The target is an H-NS-like C-terminal domain-containing DNA-binding protein from Thiomonas. The site lies in the C-terminal part of the sequence shown, where short helices and neighbouring loops present both charged and nonpolar side chains.

Target sequence: MSSYVDLMKQIADLQAQADAMAREEKAAAVLRVKDIMREYGLTLSDLGGMSHASSSRKGVAVPPKYRHPASGALWSGRGQKPRWLREEIAQGRTADEFLIDRVS

Starting antibody Fv: VH: EVQLVESGGDLVKPGGSLKLSCAASRFTFSDYIMSWVRQTPDKRLEWVATIDQDGSDQYYPDSVKGRFTISRDNAKNTLYLQMSSLRSEDTAMYYCARLEEGALAYWGQGTSVTVSS VL: DVVMTQTPLSLPVSLGDQASISCRSSQSLLHGNGNNYLHWYLQKPGQSPKVLMYKASIRASGVSDRFSGSGSGTDFTLKISRVEAEDLGVYFCSQSIKTPRTFGAGTKLELK

Predicted complex (target, then binder):
């Protein structure tokens, strides 16, 4: 196994380079998306900027109904339960405990 | 008064299968998250499985995942535990429990499972 | 996994004594909602466990005010102001902050 440490360093360096390239490509893609949105007058609500369900009423975003206290994650109450809520249910806490505006 | 009655515990050989039942009464069964918890012969308590109110999600520790299946029939007010590939370390008293505010608020009387050659 | 450590494992008492049982966790049991998800159970001889205390300090329905729970984070205490015969048995603490739910080894409260 010649130069295991050298090979691991080379892998780490290549990984860092790949990560940097991915960030640049993502930034360019974000600019193109913004240009398209500007051209057609699209808003984030048109794109479902918050886990917007395709089966919801046209043009109406479903407001969040639940909040995770530790992470701040939100859920509308529709569709598949988020992982944070499933983890809470496994521990015996119900969705009702995370309703927005619930007094603690 | 909440009532939980387990049944189906038996003596089985290693590798065998067994299905436990828990009959629930005197509360709205479908409103509650339910669990199975076992007490091994050394008296230690171990969580076995949890199922949400409508049965859509089930949760297991690694020790039983893939071997045990929790289920419920809300029309019959009954909780189940299907056990397969049983091992000697699965020998325990098995309790059905109703969860409230994270606690095992009500426990049944238990049903005994012995896995022995 | 969250490790729950109870001390003592055996607690010999005389009737009328004050008793104190400690439970320590390897991780904080404080939830983002402000509650400590530490629960106490009592298993009397020949019976199944029964919930005694919710969320560190809230007595379950029908539990005598001789029982009190305190603590936060990783250190919790159950106190019995005056031990009566019906208090004898094994006390378990348990956490419900992280999967898998785990239990302490138990503290046997018994007569001297």
């Amino acid at each position: 196994m010649s130069s295991y440490v050298d090979l691991m360093k080379q892998i780490a360096d290549l990984q860092a380079q790949a990560d940097a390239m991915a960030r640049e490509e993502k930034a360019a893609a974000v600019l193109r998306v913004k240009d398209i949105m500007r051209e057609y007058g699209l808003t984030l609500s048109d794109l479902g900027g918050m886990s917007h369900a395709s089966s919801s009423r046209k043009g109406v975003a479903v407001p969040p109904k639940y909040r995770h206290p530790a992470s701040g994650a939100l859920w509308s109450g529709r569709g598949q339960k988020p992982r944070w809520l499933r983890e809470e249910i496994a521990q015996g806490r119900t969705a009702d405990e995370f309703l927005i505006d619930r007094v603690s | 008064e909440v009532q939980l009655v387990e049944s189906g515990g038996d003596l089985v050989k290693p590798g065998g299968s067994l299905k436990l039942s828990c009959a629930a009464s005197r509360f709205t069964f479908s409103d509650y998250i339910m669990s199975w918890v076992r007490q091994t012969p050394d008296k230690r308590l171990e969580w076995v499985a949890t199922i949400d109110q409508d049965g859509s999600d089930q949760y297991y520790p690694d020790s039983v995942k893939g071997r045990f299946t929790i289920s419920r029939d809300n029309a019959k007010n009954t909780l189940y535990l299907q056990m397969s590939s049983l091992r000697s370390e699965d020998t325990a008293m098995y309790y059905c429990a109703r969860l409230e505010e994270g606690a095992l608020a009500y426990w049944g009387q238990g049903t005994s499972v012995t896995v022995s050659s | 996994d969250v490790v729950m450590t109870q001390t003592p494992l055996s607690l010999p008492v005389s009737l009328g004594d004050q008793a104190s049982i400690s439970c320590r966790s390897s991780q904080s049991l404080l939830h983002g909602n402000g509650n400590n998800y530490l629960h106490w159970y009592l298993q009397k001889p020949g019976q199944s466990p029964k919930v005694l205390m919710y969320k560190a300090s809230i007595r379950a329905s029908g539990v005598s005010d001789r029982f009190s729970g305190s603590g936060s984070g990783t250190d919790f205490t159950l106190k019995i102001s005056r031990v009566e015969a019906e208090d004898l048995g094994v006390y378990f603490c348990s956490q419900s902050i992280k999967t898998p739910r785990t239990f302490g080894a138990g503290t046997k409260l018994e007569l001297k």

Residues are numbered sequentially along each chain, not by an antibody convention. At the start, the heavy chain faces target K81, R86, I89, A90, G92 and T94, and the light chain faces target P69, E88, Q91 and R93. All structures and effects on binding are computational predictions, not measurements. Each mutant is made from, and compared with, the best design so far, called the working design.

Heavy-chain I33Y+Y59W replaces an isoleucine resting on target I89, G92 and T94, and a tyrosine that covers target R86, I89 and A90 and hydrogen-bonds to the R86 backbone. The pair is a predicted loss for binding. No reliable pose emerges; the larger rings may crowd target I89, but neither can be blamed individually.

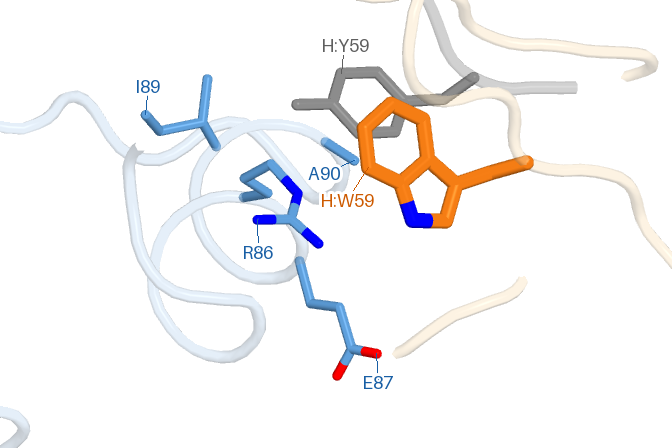
Heavy-chain Y59W is shown near target R86, I89 and A90, with the old side chain gray, the new one orange and target residues blue. These views use one predicted model apiece and draw its polar contacts as dashes; the text follows the consensus of the predictions, so the two can differ.

Heavy-chain E101D + light-chain Y37K changes a glutamate that grazes target G92 and E97 and a tyrosine lying against target R93. Scoring suggests poorer binding to the target. The mutant cannot be placed with confidence. Lysine might repel target R93, although the shorter acid could also contribute.

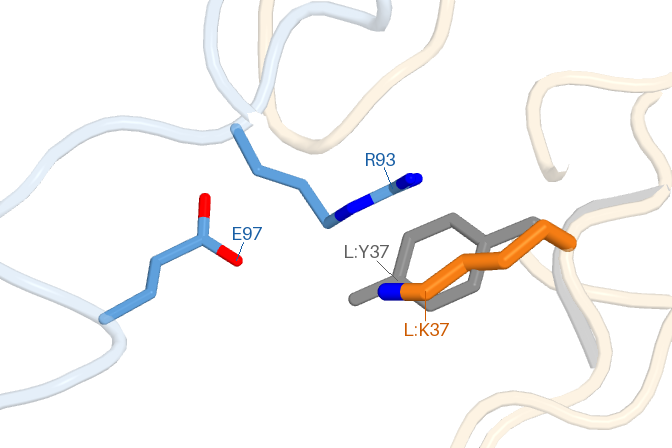
Light-chain Y37K is overlaid on the earlier pose beside target R93 and E97.

Heavy-chain Y59F removes the hydroxyl from the tyrosine that hydrogen-bonds to the target R86 backbone. With this replacement, predicted binding goes up, and the mutant becomes the working design. Phenylalanine still covers target R86, I89 and A90, suggesting that the ring is what this partly nonpolar helical surface favors and that the hydrogen bond is dispensable.

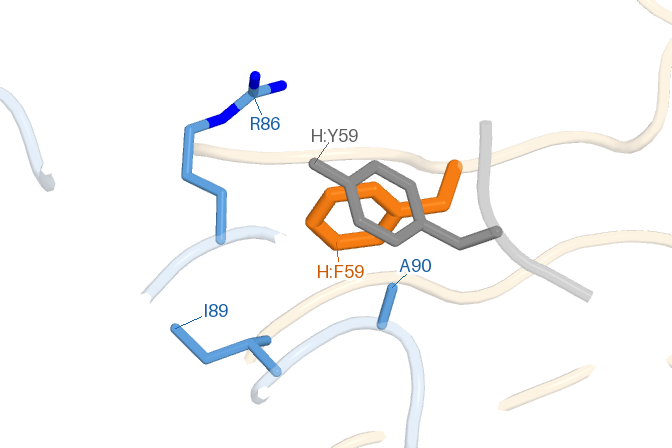
Heavy-chain Y59F is shown with target R86, I89 and A90.

Heavy-chain E101N+G102S alters CDR-H3, where the glutamate skims target G92 and E97 and the glycine shares a backbone hydrogen bond with target G92. After these replacements, the binder is expected to bind tighter, and both are kept. The asparagine has no consistent partner, while the serine hydrogen-bonds to target R93 and the target Q91 backbone. Heavy-chain I33 loses touch with target T94. The new hydroxyl may help, as may removing a negative charge near target E97.

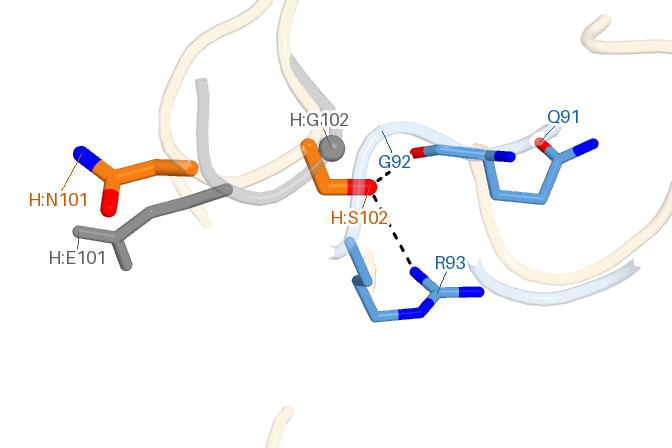
Heavy-chain E101N+G102S appears with target Q91, G92 and R93, the old binder overlaid on the new pose.

Heavy-chain S56F + light-chain H31Y+G34V replaces a serine hydrogen-bonded to target K81, a histidine that touches target P69 and R93 and hydrogen-bonds to target E88, and a glycine without a regular partner. The combination is a computed loss for binding. The pose shifts, and the tyrosine hydrogen-bonds to target H68 and E88, but neither phenylalanine nor valine finds a lasting contact. The interactions given up probably outweigh those gained.

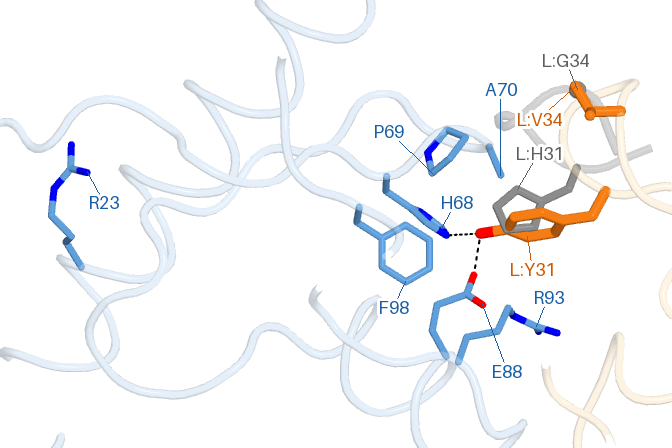
Light-chain H31Y+G34V is shown with target H68, P69, E88 and R93.

Heavy-chain S102R + light-chain S96D changes serines that both hydrogen-bond to target R93, the former also reaching the target Q91 backbone. Scoring suggests much poorer binding. No dependable pose is found. Arginine may be too large and too positive beside target R93, though the aspartate's part is unresolved.

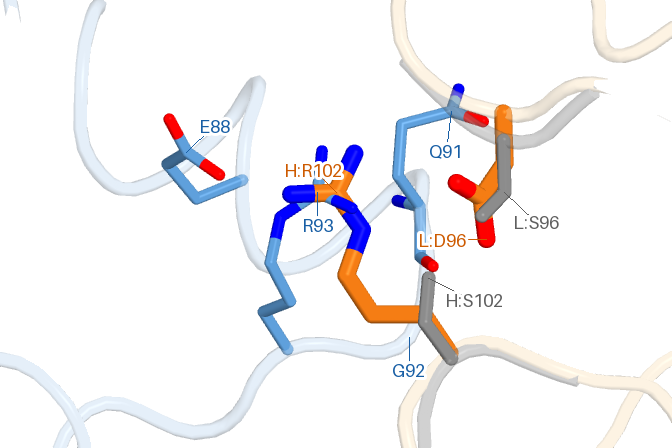
Heavy-chain S102R + light-chain S96D is overlaid on the earlier pose near target Q91, G92 and R93.

Heavy-chain T50R replaces a CDR-H2 threonine that sits against target A90 in the starting complex. When it is made, predicted binding goes down sharply. The complex has no well-defined arrangement, plausibly because a long, charged side chain cannot fit where threonine meets the helix.

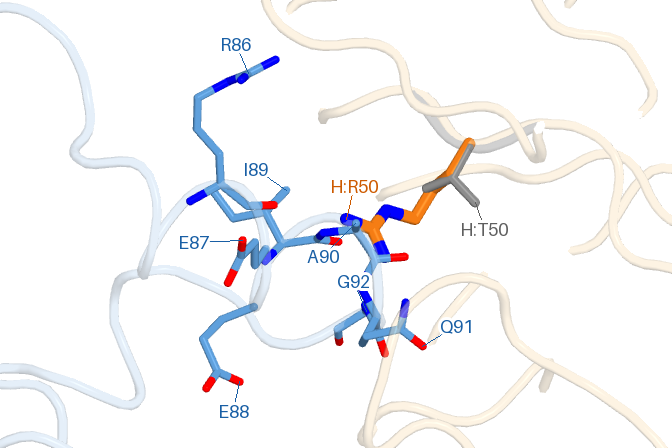
Heavy-chain T50R is overlaid on the earlier pose beside target residues R86 through G92.

Heavy-chain D52A+L99D removes an aspartate salt-bridged to target K81 and a leucine touching target G92. Afterward, the binder is expected to bind as before, so the working design stands. The alanine just brushes target I89, and the new aspartate still meets target G92. Heavy-chain I33 regains target T94, light-chain H31 leaves target R93, and light-chain R101 moves its hydrogen bond from the backbone of target Q91 to that of A90. The salt bridge may add little, or these adjustments may offset its loss.

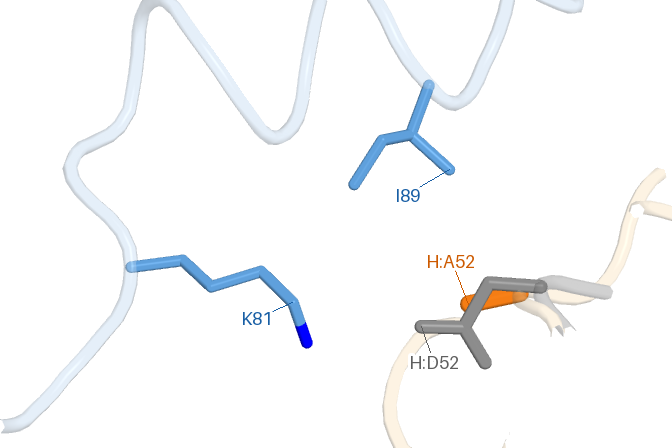
Heavy-chain D52A is shown with target K81 and I89.

Heavy-chain F59W+L99T + light-chain G32W changes the phenylalanine on target R86, I89 and A90, the leucine on target G92, and a glycine at the edge of target P69 and A70. The set is a large predicted loss for binding. The new heavy-chain residues keep the same partners, and light-chain W32 lies against target H68, P69 and F98. However, the pose moves, and light-chain H31 no longer rests on target P69, E88 and R93. Bulk from either tryptophan may displace the binder.

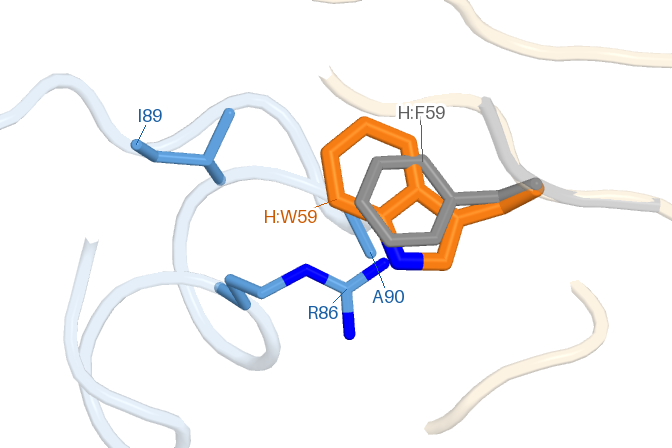
Heavy-chain F59W appears with target R86, I89 and A90, the old binder overlaid on the new pose.

Heavy-chain I33F + light-chain N33S+I97L replaces an isoleucine on target I89 and G92, an asparagine on target P69, and an isoleucine that scarcely reaches target Q91 and R93. Scoring suggests better binding, and all three enter the working design. The phenylalanine spans target I89, T94 and A95, the serine retains target P69, and the leucine backbone hydrogen-bonds to target R93. In the shifted pose, heavy-chain L99 meets target T94, and heavy-chain N101 hydrogen-bonds to target D96 and R102. Heavy-chain S102 trades target Q91 for T94 and E97, while packing against target R86 recedes. Closer engagement of target T94 through E97 may explain the gain, which cannot be assigned to any single replacement.

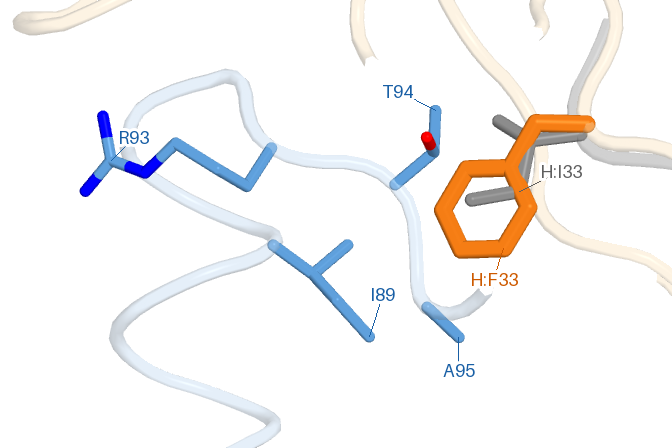
Heavy-chain I33F appears with target I89, T94 and A95, the old binder overlaid on the new pose.

Heavy-chain F33H+D57I+E100G changes the ring on target I89, T94 and A95, an aspartate salt-bridged to target K81 and R86, and a glutamate grazing target T94 and D96. Predicted binding stays put, and the mutant is not adopted. Histidine keeps target I89 and T94 and hydrogen-bonds to the A95 backbone, while isoleucine leans on target R86 and I89. Heavy-chain Q53 takes over from S56 in hydrogen-bonding to target K81. New packing and hydrogen bonds may balance the lost salt bridges.

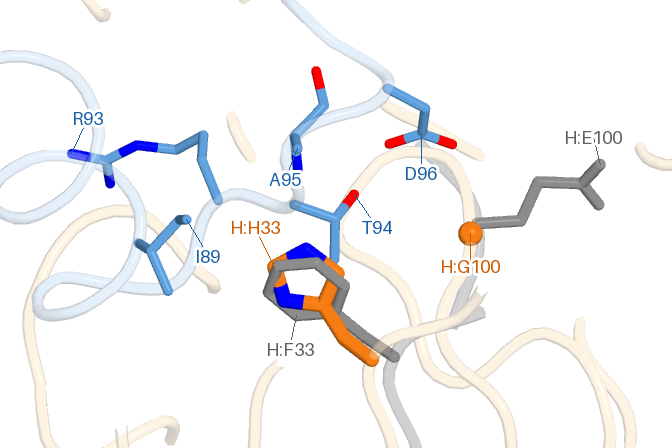
Heavy-chain F33H+E100G is shown with target I89, T94, A95 and D96.

Heavy-chain D52N+S102I replaces the aspartate paired with target K81 and a serine that nestles against target R93 while hydrogen-bonding to target T94 and E97. After this change, the binder is expected to bind far more loosely. Its placement is uncertain. Isoleucine, bulkier and lacking a hydroxyl, is the likelier cause, since an earlier mutant tolerates losing heavy-chain D52.

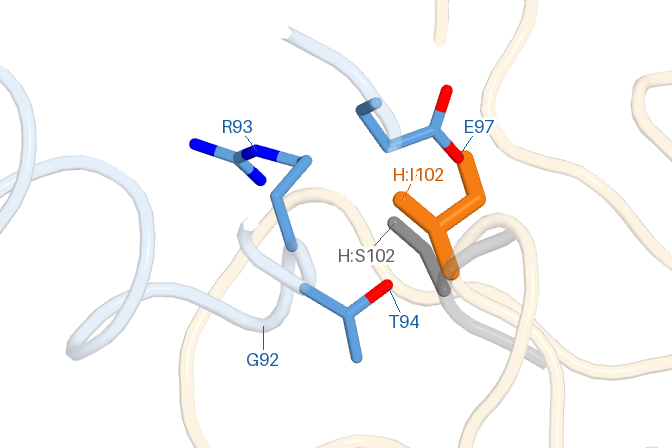
Heavy-chain S102I is overlaid on the earlier pose near target R93, T94 and E97.

Light-chain Y37E replaces a tyrosine that now lies across target R93 and E97 and hydrogen-bonds to the latter. It is a large computed loss for binding. Glutamate forms a salt bridge with target R93, but the pose shifts: heavy-chain D52 and S56 lose their bonds to target K81, and heavy-chain F33 leaves target A95. Tyrosine apparently suits both of its oppositely charged neighbours, whereas an acid that attracts target R93 may repel target E97.

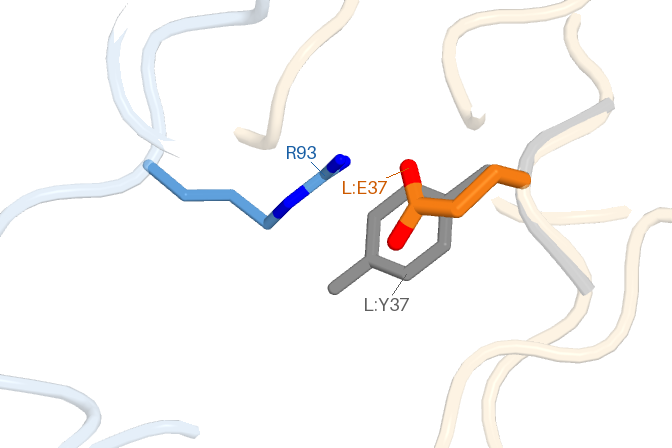
Light-chain Y37E appears with target R93, the old binder overlaid on the new pose.

Heavy-chain S102N changes only the serine held among target R93, T94 and E97. Scoring suggests much poorer binding. No trustworthy pose results. Because asparagine can also form hydrogen bonds, polarity alone seems insufficient, and serine's small size and geometry probably matter.

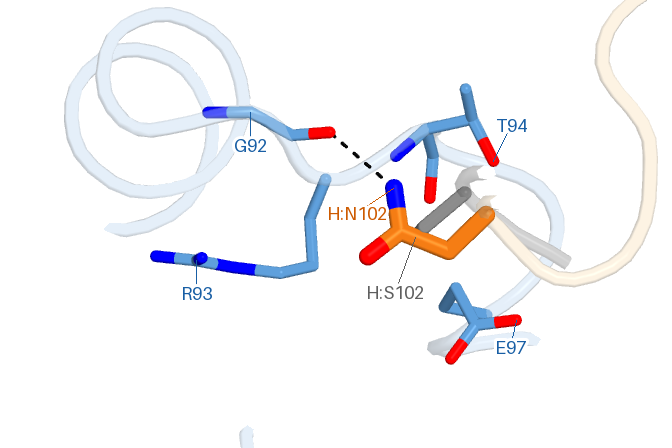
Heavy-chain S102N is shown with target G92, R93, T94 and E97.

Heavy-chain D52T+D57Y+S102Q replaces that same serine along with the aspartates that pair with target K81 and, for the second, target R86. With these replacements, predicted binding goes down steeply. The contacts cannot be read reliably. Glutamine may overfill the serine's space, and removing both acids could add to the cost.

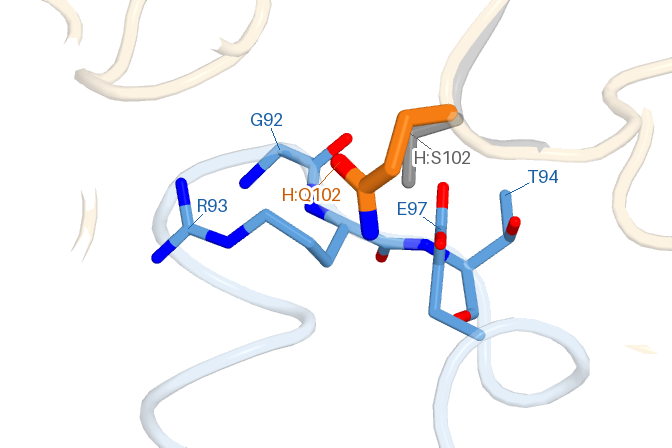
Heavy-chain S102Q is overlaid on the earlier pose near target R93, T94 and E97.

Light-chain S96T adds a methyl group to a CDR-L3 residue whose backbone hydrogen-bonds to target R93. The binder is then expected to bind as before, and serine stays in the working design. Threonine keeps that bond and touches target G92, while heavy-chain N101 loses its bond to target R102. A contact made through the backbone is probably insensitive to so small a change.

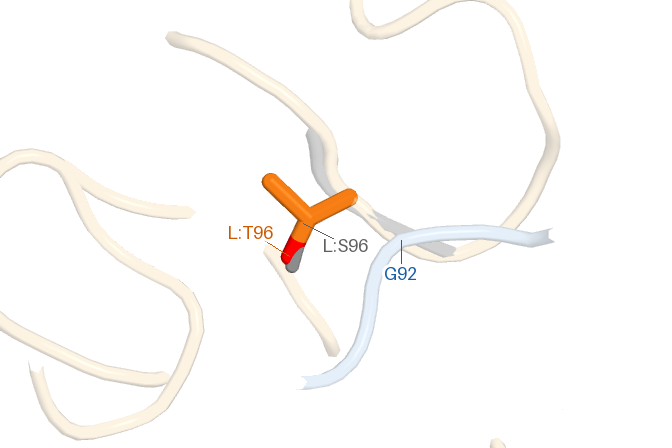
Light-chain S96T is shown beside target G92.

Heavy-chain F33N + light-chain S33P+L97K replaces the ring on target I89, T94 and A95, the serine on target P69, and the leucine whose backbone bonds to target R93. The combination is a large predicted loss for binding. No clear pose is obtained. Lost aromatic packing, a loop constrained by proline and a positive charge near target R93 are all possible causes.

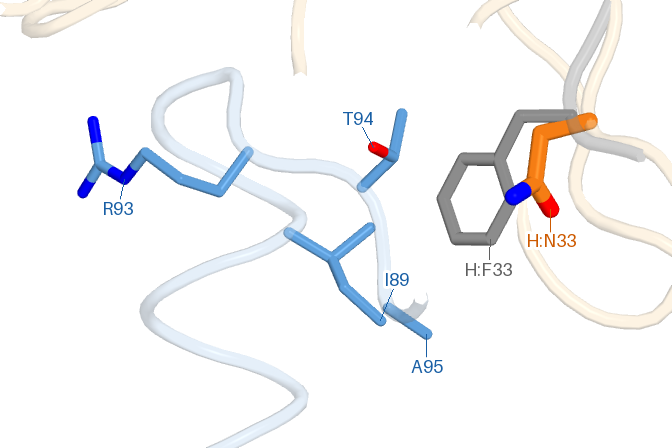
Heavy-chain F33N is overlaid on the earlier pose near target I89, T94 and A95.

The best design overall carries heavy-chain I33F+Y59F+E101N+G102S and light-chain N33S+I97L. It is predicted to bind far better than the starting Fv, with moderate confidence in the modelled interface.

Final sequence: VH: EVQLVESGGDLVKPGGSLKLSCAASRFTFSDYFMSWVRQTPDKRLEWVATIDQDGSDQFYPDSVKGRFTISRDNAKNTLYLQMSSLRSEDTAMYYCARLENSALAYWGQGTSVTVSS VL: DVVMTQTPLSLPVSLGDQASISCRSSQSLLHGSGNNYLHWYLQKPGQSPKVLMYKASIRASGVSDRFSGSGSGTDFTLKISRVEAEDLGVYFCSQSLKTPRTFGAGTKLELK

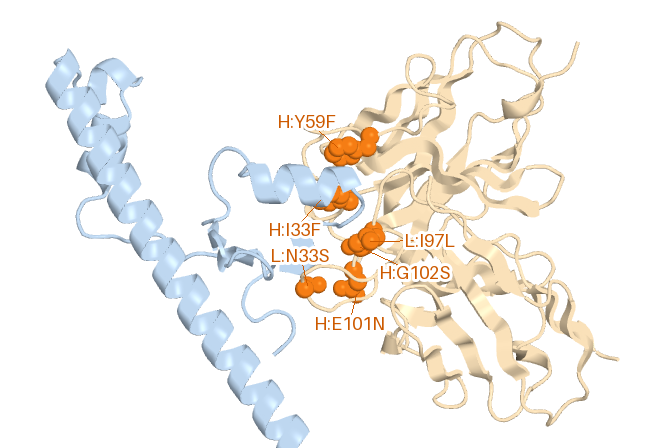
The whole final complex is shown with the target pale blue, the binder pale orange and side chains that differ from the start as orange spheres.

For this target, the predictions favor a close fit along the stretch from I89 to E97. Heavy-chain position 102 does best with a small hydrogen-bonding serine beside target T94 and E97, and light-chain position 37 with a tyrosine across target R93 and E97. Phenylalanines at heavy-chain positions 33 and 59 cover the surface around target I89, although histidine at 33 is tolerated in combination. Light-chain S96, L97, T99 and R101 hold target Q91 through R93 with hydrogen bonds involving backbone atoms, so loop shape probably matters there. Around this core, light-chain H31 meets target E88, light-chain K55 pairs with target E97, and heavy-chain D52 and D57 complement the basic patch at target K81 and R86, though either acid can be lost alongside other replacements without evident cost.

The predictions argue against anything larger than serine at heavy-chain 102, arginine at heavy-chain 50, and a charged residue in place of light-chain Y37. Less certainly, since they appear only in combinations, tryptophan at heavy-chain 59 and added bulk in CDR-L1 are also best avoided.